Biochemist: The target is salutaridine reductase, a plant enzyme of morphine biosynthesis. The site is a surface of helices and loops, and the binder is a helical, 80-residue minibinder.

Target sequence: METRVAVVTGGNRGVGLEICRQLASNGILVVLTARDEEKGCQAVKALHQSGLSGVTFHQLDVIDRSSILLLVEFVRTKFGKLDILVNNAAIGGTTIDPERLSELLKQDPKASSQEDMMGFVNSYVGSLQQNYEMAKECLEINFYGTKNVTDWLVPLLLQSNSGKVINLSSKISQLKFISNEGVIKVLSDIDNLSDEKLKDVSGMFLKDFKDGNLEANGWQPVTSAYAVSKTLVNAYSRLLAKKHPLLEVCCVNPGFVKTDMNYGMGLISAEEGAKAPVRLALQELRGHSCLYFEQCEIAEF

Starting binder: MSEILEILEEIAFEVFAVVPDPRDAKKAIVIFIHSFLIPGDPDEVYKELFGDEEGRERFEEFAESEDFEELKEDILEILS

Computed backbone of the complex, before any changes:
Amino acid sequence: METRVAVVTGGNRGVGLEICRQLASNGILVVLTARDEEKGCQAVKALHQSGLSGVTFHQLDVIDRSSILLLVEFVRTKFGKLDILVNNAAIGGTTIDPERLSELLKQDPKASSQEDMMGFVNSYVGSLQQNYEMAKECLEINFYGTKNVTDWLVPLLLQSNSGKVINLSSKISQLKFISNEGVIKVLSDIDNLSDEKLKDVSGMFLKDFKDGNLEANGWQPVTSAYAVSKTLVNAYSRLLAKKHPLLEVCCVNPGFVKTDMNYGMGLISAEEGAKAPVRLALQELRGHSCLYFEQCEIAEF
Amino acid sequence: MSEILEILEEIAFEVFAVVPDPRDAKKAIVIFIHSFLIPGDPDEVYKELFGDEEGRERFEEFAESEDFEELKEDILEILS
């Protein structure tokens, strides 16, 4: 009965922290990673104070190769293997103009027709800001960060009898939300998928973004960079599972999880959102192909 | 209209059908849409939504109600 070791990216808050807590509660040795060392250390201290001693912190910036290599060396020297990798670190790639949001919220409440509701939705969506630099950063962190961390950890995952990769994804990552038929064809053709094709799709998106051609070229214009970044994580996960049949790889949308704000607003808590990723990390999957989960239910990529 | 925008409009329709105060309905719509579209750290959004303490307390009371639980189930069905 060998003690299993997990690495969790973005583990200092939200669903990532809760995944760390639940894994540690199940006797997993958890390496909680975060970009911000102070916040990561505080998170580990809080878990220790709650009685979970099997958690340690290691700094990780998923876009910094030197940071990744330091983590890999730490896991290699400390444990000699890795049993579970949970890729949770991500950014939304969009900001909101607080002044515009304030104006929208102050508008006259007398208007309650369906047309007024559609007008509010369109105005709110129009207040979401994404620009080329934010889109680039979103792909670098969410897609390339996940890929690079995972690729460097694969040799350690293969030292495990049951190496698992759990990639946090999103509902809007599904291919049904893209109407660019060329992109769908490339990403759906797993037999011919490659690292170069993933990079090509990323480049096509960024070019179309920069040129102002997202909708014209079949990309969703709303939170596009986040959605595409997770679509690419899904495709990478399928490629990874193909390259390494001994690894169990899956993608999971944890549901409508609020971050650390709890005004009763999310559909599910971080505790609920962590249940599916943790269950997938702890149980043996019967299939050999990469699966996509909506919480605990298998769904289409 | 994209499939995402159709989903967002269905969310808004359900929220306005249930939430009595239109100002609270707008806040709920923002929260659900933001959580669906952007899972990052929404601190700036929440500061703007809840900077008014009376409005925050009123909304928090509604968020604990059976009506809000039913709304969440309706939204989950829309998203399924």

Structural biologist: The structures are predicted, and every verdict on binding is computed from them, with nothing measured. Initially, binder helix 1 lies against target F177 and M117, helix 2 against F120 and Y124, and the following loop reaches R13 and Y226. All substitutions are in the binder.

Biochemist: Could E3Q+R23Q+F36A give the binder a tighter hold?

Structural biologist: No, the predicted hold stays similar, so the working design is unchanged. Q3 still touches target F177, and both glutamines add hydrogen bonds to the target's backbone. A36 gives up the phenylalanine's packing on target K171 and I172. Gains and losses may cancel.

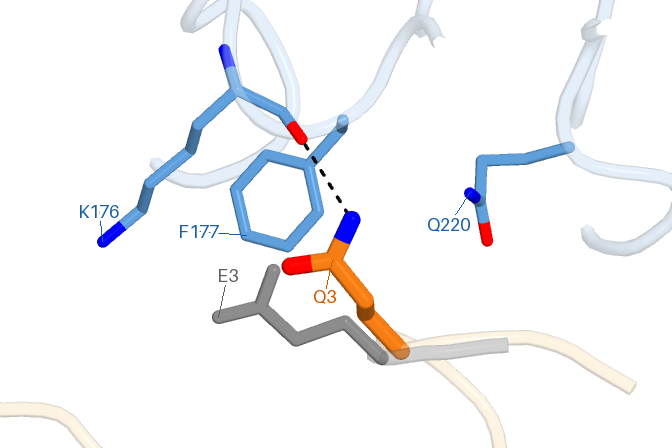
E3Q beside target K176, F177 and Q220, with the old side chain gray, the new one orange and target residues blue. Only one of the repeated predictions is pictured each time, with dashes for its possible hydrogen bonds; only those that persist from model to model count as bonds in the text.

Biochemist: What is your verdict on F32Y+I33D+D41Q: help, hindrance or neither?

Structural biologist: A large predicted hindrance, and the variant cannot be placed reliably. I33 packs on target V121 and Y124, where a charged aspartate would probably fit poorly. Glutamine cannot keep D41's salt bridge to target R13, and F32's neighbor is the greasy target L267.

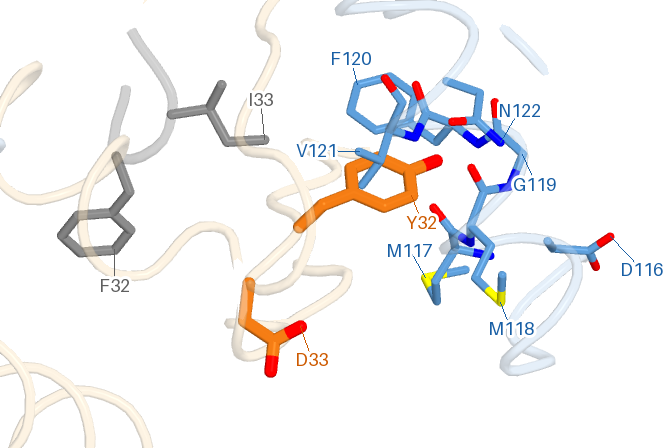
F32Y and I33D laid onto the earlier pose, with target D116 through N122.

Biochemist: If I4H+K26M+D43W were built, would it beat the working design?

Structural biologist: Probably not; it is predicted to fall far short, with no trustworthy pose. Histidine brings polarity where I4 meets target I172 and F177. Methionine cannot reproduce K26's hydrogen bond to the target's Q107 backbone. D43 has no steady partner to lose.

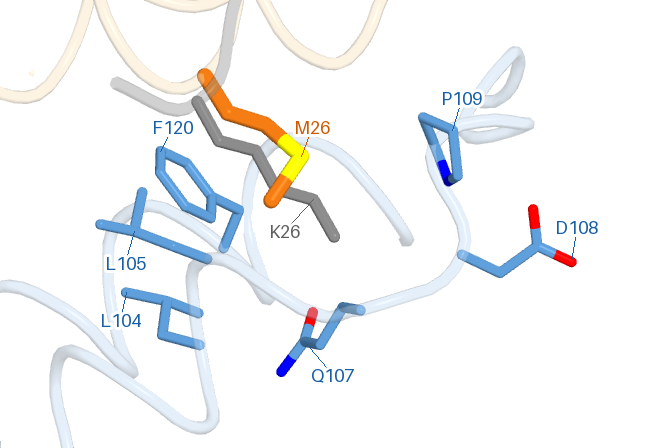
K26M with target L104, L105, Q107 and F120.

Biochemist: Could E9Q+K26L+L76V tighten the hold?

Structural biologist: No, the predicted hold is looser, and the placement again uncertain. E9 rests on target M118, while L76 only grazes L267. Lysine may suit binder position 26 because its carbon chain packs on target L105 and F120 while its tip donates a hydrogen bond. Leucine, like methionine, can only pack.

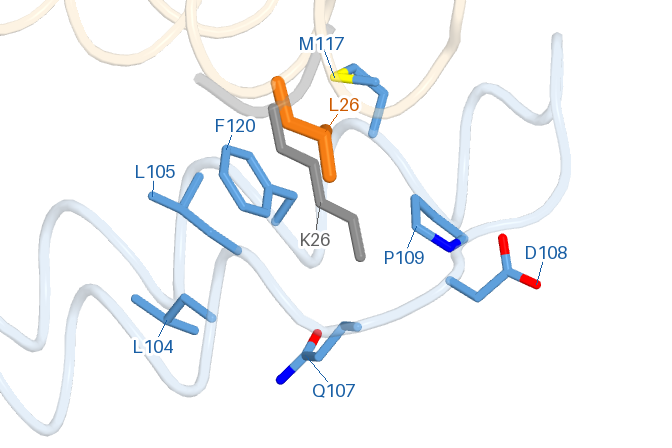
K26L with target L104, L105, Q107 and F120.

Biochemist: Is E9N+S35G+L76E a help or a hindrance?

Structural biologist: A large predicted help, and it becomes the working design. N9 keeps the contact with target M118, G35 skims target F256 as serine did, and E76 has no steady partner. These contacts hardly explain the gain. Elsewhere, binder F32 gains target F256 and binder D41 hydrogen-bonds to target T259, suggesting a subtle reseating.

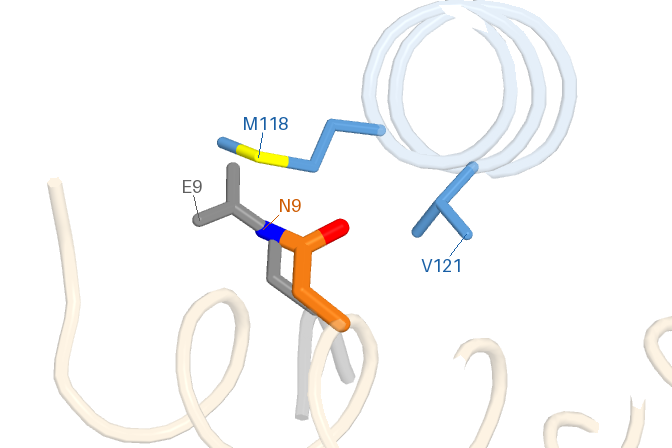
E9N with target M118 and V121.

Biochemist: Would A12G+F13R+F16H beat that design?

Structural biologist: Probably not; it is predicted to fall far short. R13 in the binder keeps target Q114 and adds M118, while H16 keeps target M117 and hydrogen-bonds to the S112 backbone. The new contacts don't account for the decline. Losing two hydrophobic rings may cost more, and glycine may destabilize helix 1.

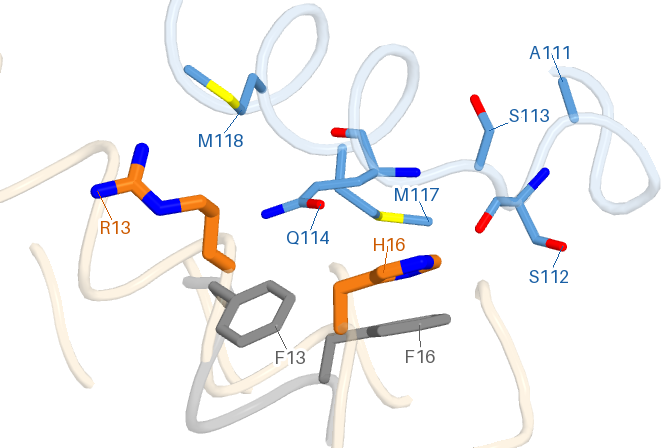
F16H and F13R with target S112, Q114, M117 and M118.

Biochemist: Could F32L+R56Y+I75V strengthen the grip?

Structural biologist: No, the predicted grip is far looser. Each position keeps its target partners: F256 and M265 for L32, Y263 for Y56, and L267 for V75. The smaller side chains at 32 and 75 might fill this hydrophobic patch less well, but the contacts leave the cause open.

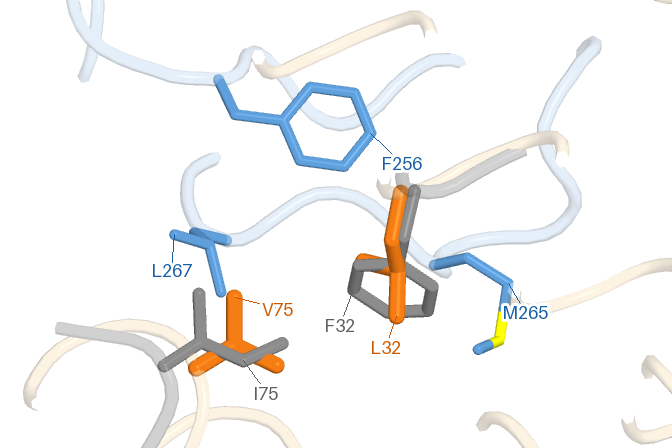
F32L and I75V with target F256, M265 and L267.

Biochemist: And your verdict on I4L+L8F+I38M?

Structural biologist: A large hindrance, as modelled. I4 nestles among target I172, F177, Q220 and V222, whereas leucine retains only F177. I38 lies on target G92, T223 and Y226, whereas methionine merely brushes T94. F8 does pack on target V125. All three remain hydrophobic, so shape seems to matter.

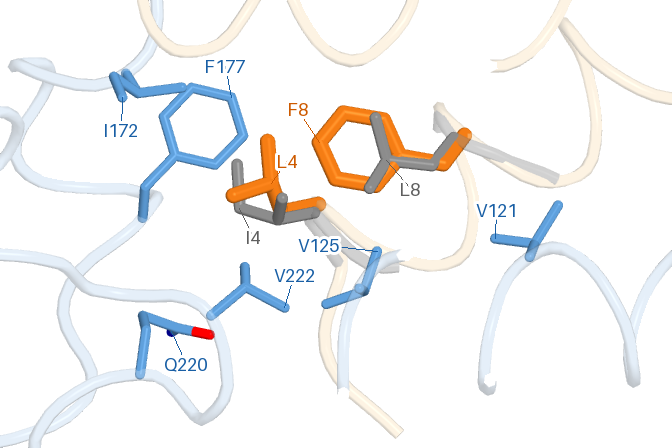
I4L and L8F with target V125, I172, F177, Q220 and V222.

Biochemist: Would a variant with F13Y+P22Y+I38D outdo the working design?

Structural biologist: Probably not; the prediction is far worse, and the binder shifts. D38 hydrogen-bonds to target Y226 but abandons G92 and T223, so a polar bond seems a poor trade for isoleucine's fit. Y13 stays on target Q114, and position 22 moves from target K110 to P109.

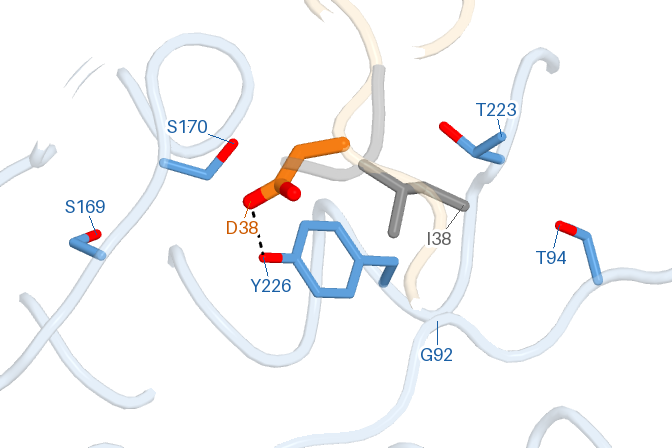
I38D with target G92, T223 and Y226.

Biochemist: Could N9E+A28V+G35S give a tighter hold?

Structural biologist: No, a looser one is predicted, although V28 and S35 pack more closely on target M265 and F256, and E9 still touches M118. This reverses two substitutions from the earlier gain, hinting that N9 or G35 contributes, but A28V clouds the comparison.

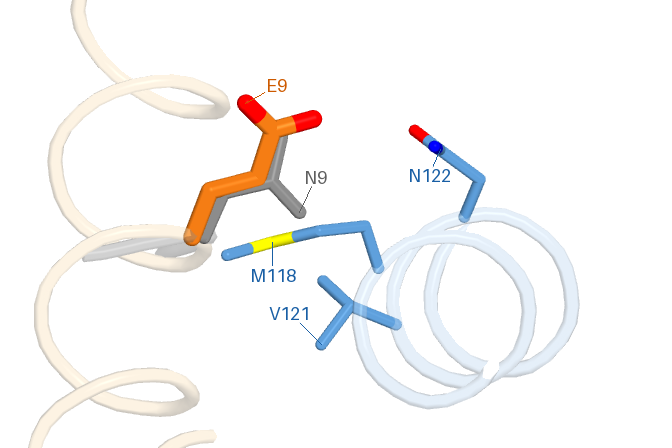
N9E with target M118, V121 and N122.

Biochemist: Does F50V+A63L+L79E help, hinder or neither?

Structural biologist: It hinders greatly in the prediction, and the pose moves. Position 50 leaves target Y263 for P98, L63 loses alanine's contact with target G264, and E79 loses the backbone hydrogen bond to target K171. Binder D41's salt bridge also breaks, so the damage appears widely spread.

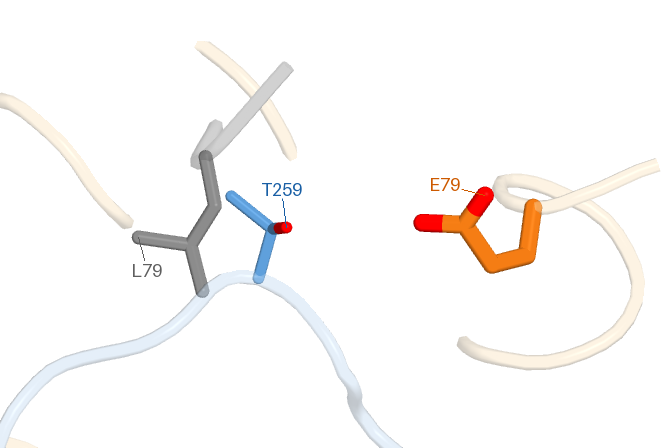
L79E near target T259, with the old binder laid onto the new pose.

Biochemist: If built, would I4S+F13Q+V45F come out ahead?

Structural biologist: Probably not; it is expected to trail badly. Serine keeps only target F177 from I4's pocket, plausibly being too small and polar to fill it. Q13 still meets target Q114, and F45 keeps target I96 while exchanging P98 for Y124.

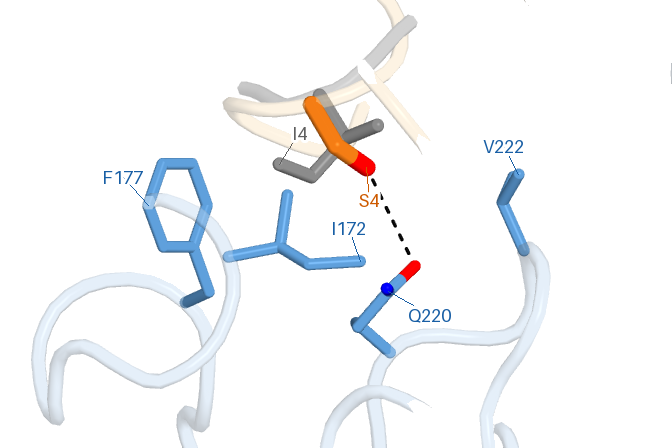
I4S with target I172, F177, Q220 and V222.

Biochemist: Could I4V+F68Y+K72I tighten the binder's hold?

Structural biologist: Yes, a tighter hold is predicted, making this the working design. Valine branches near the backbone, like isoleucine, and keeps target I172, F177, Q220 and V222. Position 68 moves from target M265 to K258. I72 loses lysine's contact with target L267, but also removes a positive charge near K258. Relieved repulsion may help, though no substitution is isolated.

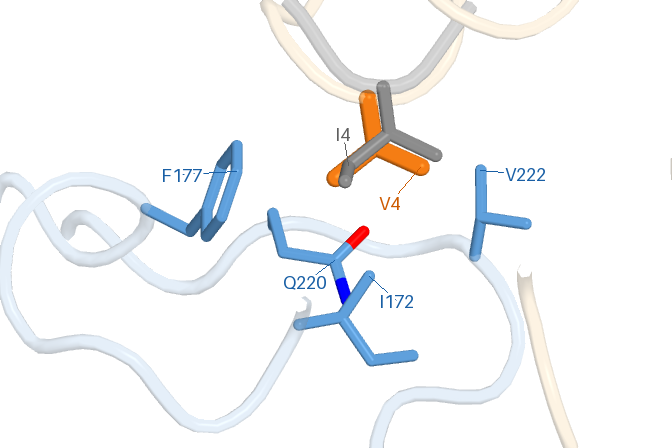
I4V with target I172, F177, Q220 and V222.

Biochemist: How would you judge E3K+G40E+P42L?

Structural biologist: Neither help nor hindrance in the prediction, so it is not carried forward. K3 keeps target F177 and hydrogen-bonds to the K176 backbone. E40 gains a hydrogen bond to target Y226, while position 42 still has no steady partner. Binder Y46 loses its hydrogen bond to target Y124, perhaps offsetting these additions.

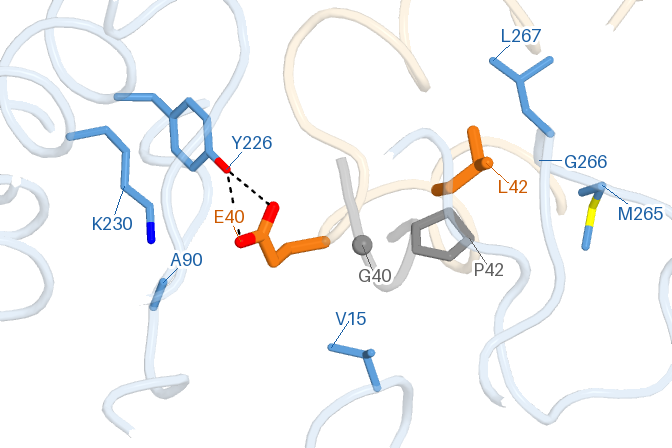
G40E and P42L with target V15, Y226, K230 and M265.

Biochemist: Would A12G+F16H+G40E beat the working design?

Structural biologist: Probably not; it is predicted to fall far short, without a dependable pose. G40E was tolerated in the previous combination, so suspicion falls on helix 1. F16's ring lies on target S112 and M117, and A12, though scarcely touching target V121, favors a helix more than glycine does.

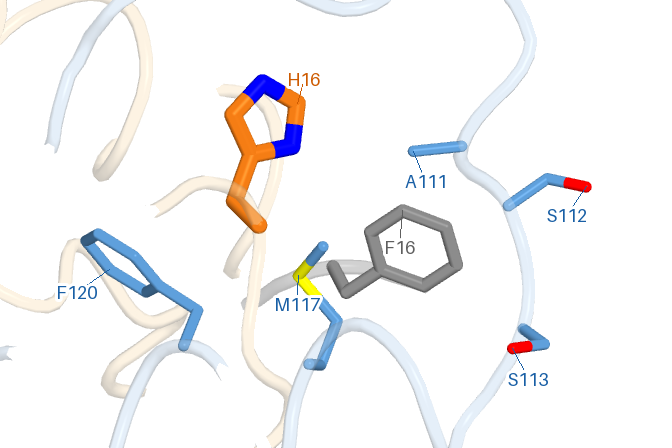
F16H laid onto the earlier pose, with target S112, M117 and F120.

Biochemist: Could E3K+F13R+F16H make for a firmer hold?

Structural biologist: No, the modelled hold is looser. K3 keeps target F177, binder R13 keeps target Q114, and H16 touches M117 and again hydrogen-bonds to the S112 backbone. Binder Y46 loses target Y124. The decline occurs with A12 intact, so glycine is unlikely to be the whole explanation for the earlier losses.

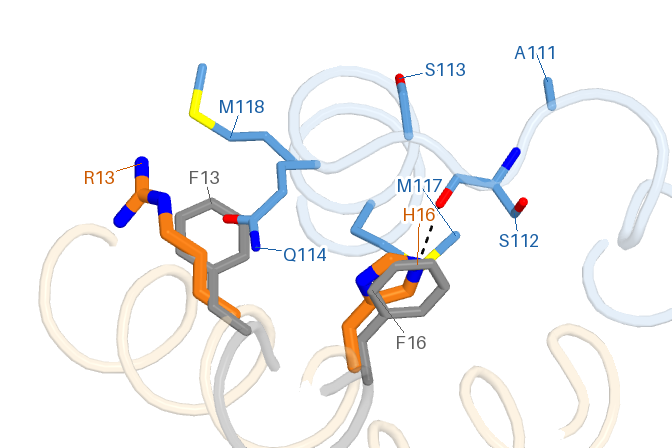
F16H and F13R with target S112, Q114 and M117.

Biochemist: What is the verdict on L5E+D41T+Y46K?

Structural biologist: A large predicted hindrance. Threonine loses D41's salt bridge to target R13. Lysine loses Y46's packing on target L101 and Y124, along with the hydrogen bond to Y124. Where L5 grazed target V121 and V125, glutamate sits near the like-charged E215. Any of these could hurt.

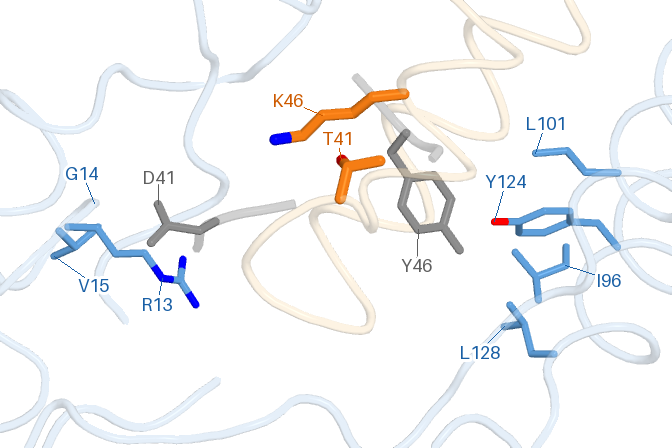
Y46K and D41T with target R13, L101 and Y124.

Biochemist: Which design is best overall?

Structural biologist: The one carrying E9N+S35G+L76E and I4V+F68Y+K72I. Its predicted binding is far better than the start's, and its interface is modelled with confidence.

Its sequence is: MSEVLEILNEIAFEVFAVVPDPRDAKKAIVIFIHGFLIPGDPDEVYKELFGDEEGRERFEEFAESEDYEELIEDIEEILS

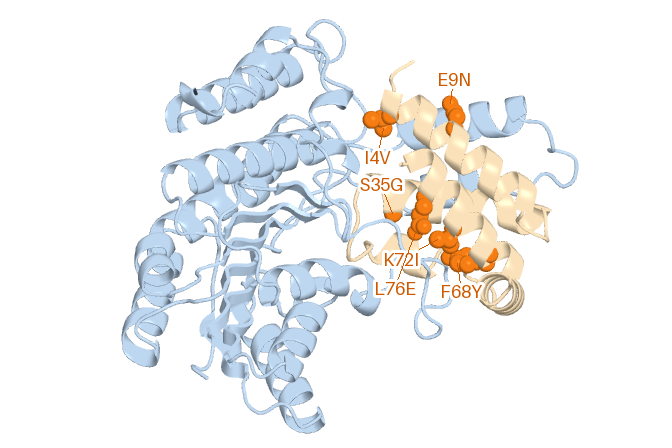
The whole final complex, with the target pale blue, the binder pale orange and side chains differing from the start as orange spheres.

Biochemist: What does this target want from a binder?

Structural biologist: Since substitutions came in groups, each preference is an inference. The predictions favor a broad, closely fitted hydrophobic face. Binder position 4 suits valine or isoleucine beside target I172, F177 and V222, and position 38 suits isoleucine against target T223 and Y226. Binder F16 covers target M117, I29, V30 and I33 meet the target helix bearing F120 and Y124, and F32 and I75 rest on target F256.

They also favor a few well-placed polar groups: binder K26 bonding to the target backbone, D41 pairing with target R13, and Y46 both packing on and bonding to target Y124. Position 3 appears tolerant, and the best design retains N9 and G35 for reasons the contacts don't reveal.

The predictions argue against charges at binder positions 33 and 38, histidine at 16, glycine at 12, and like charges near target K258 or E215. An added hydrogen bond is no assurance of better predicted binding, especially when it costs hydrophobic fit.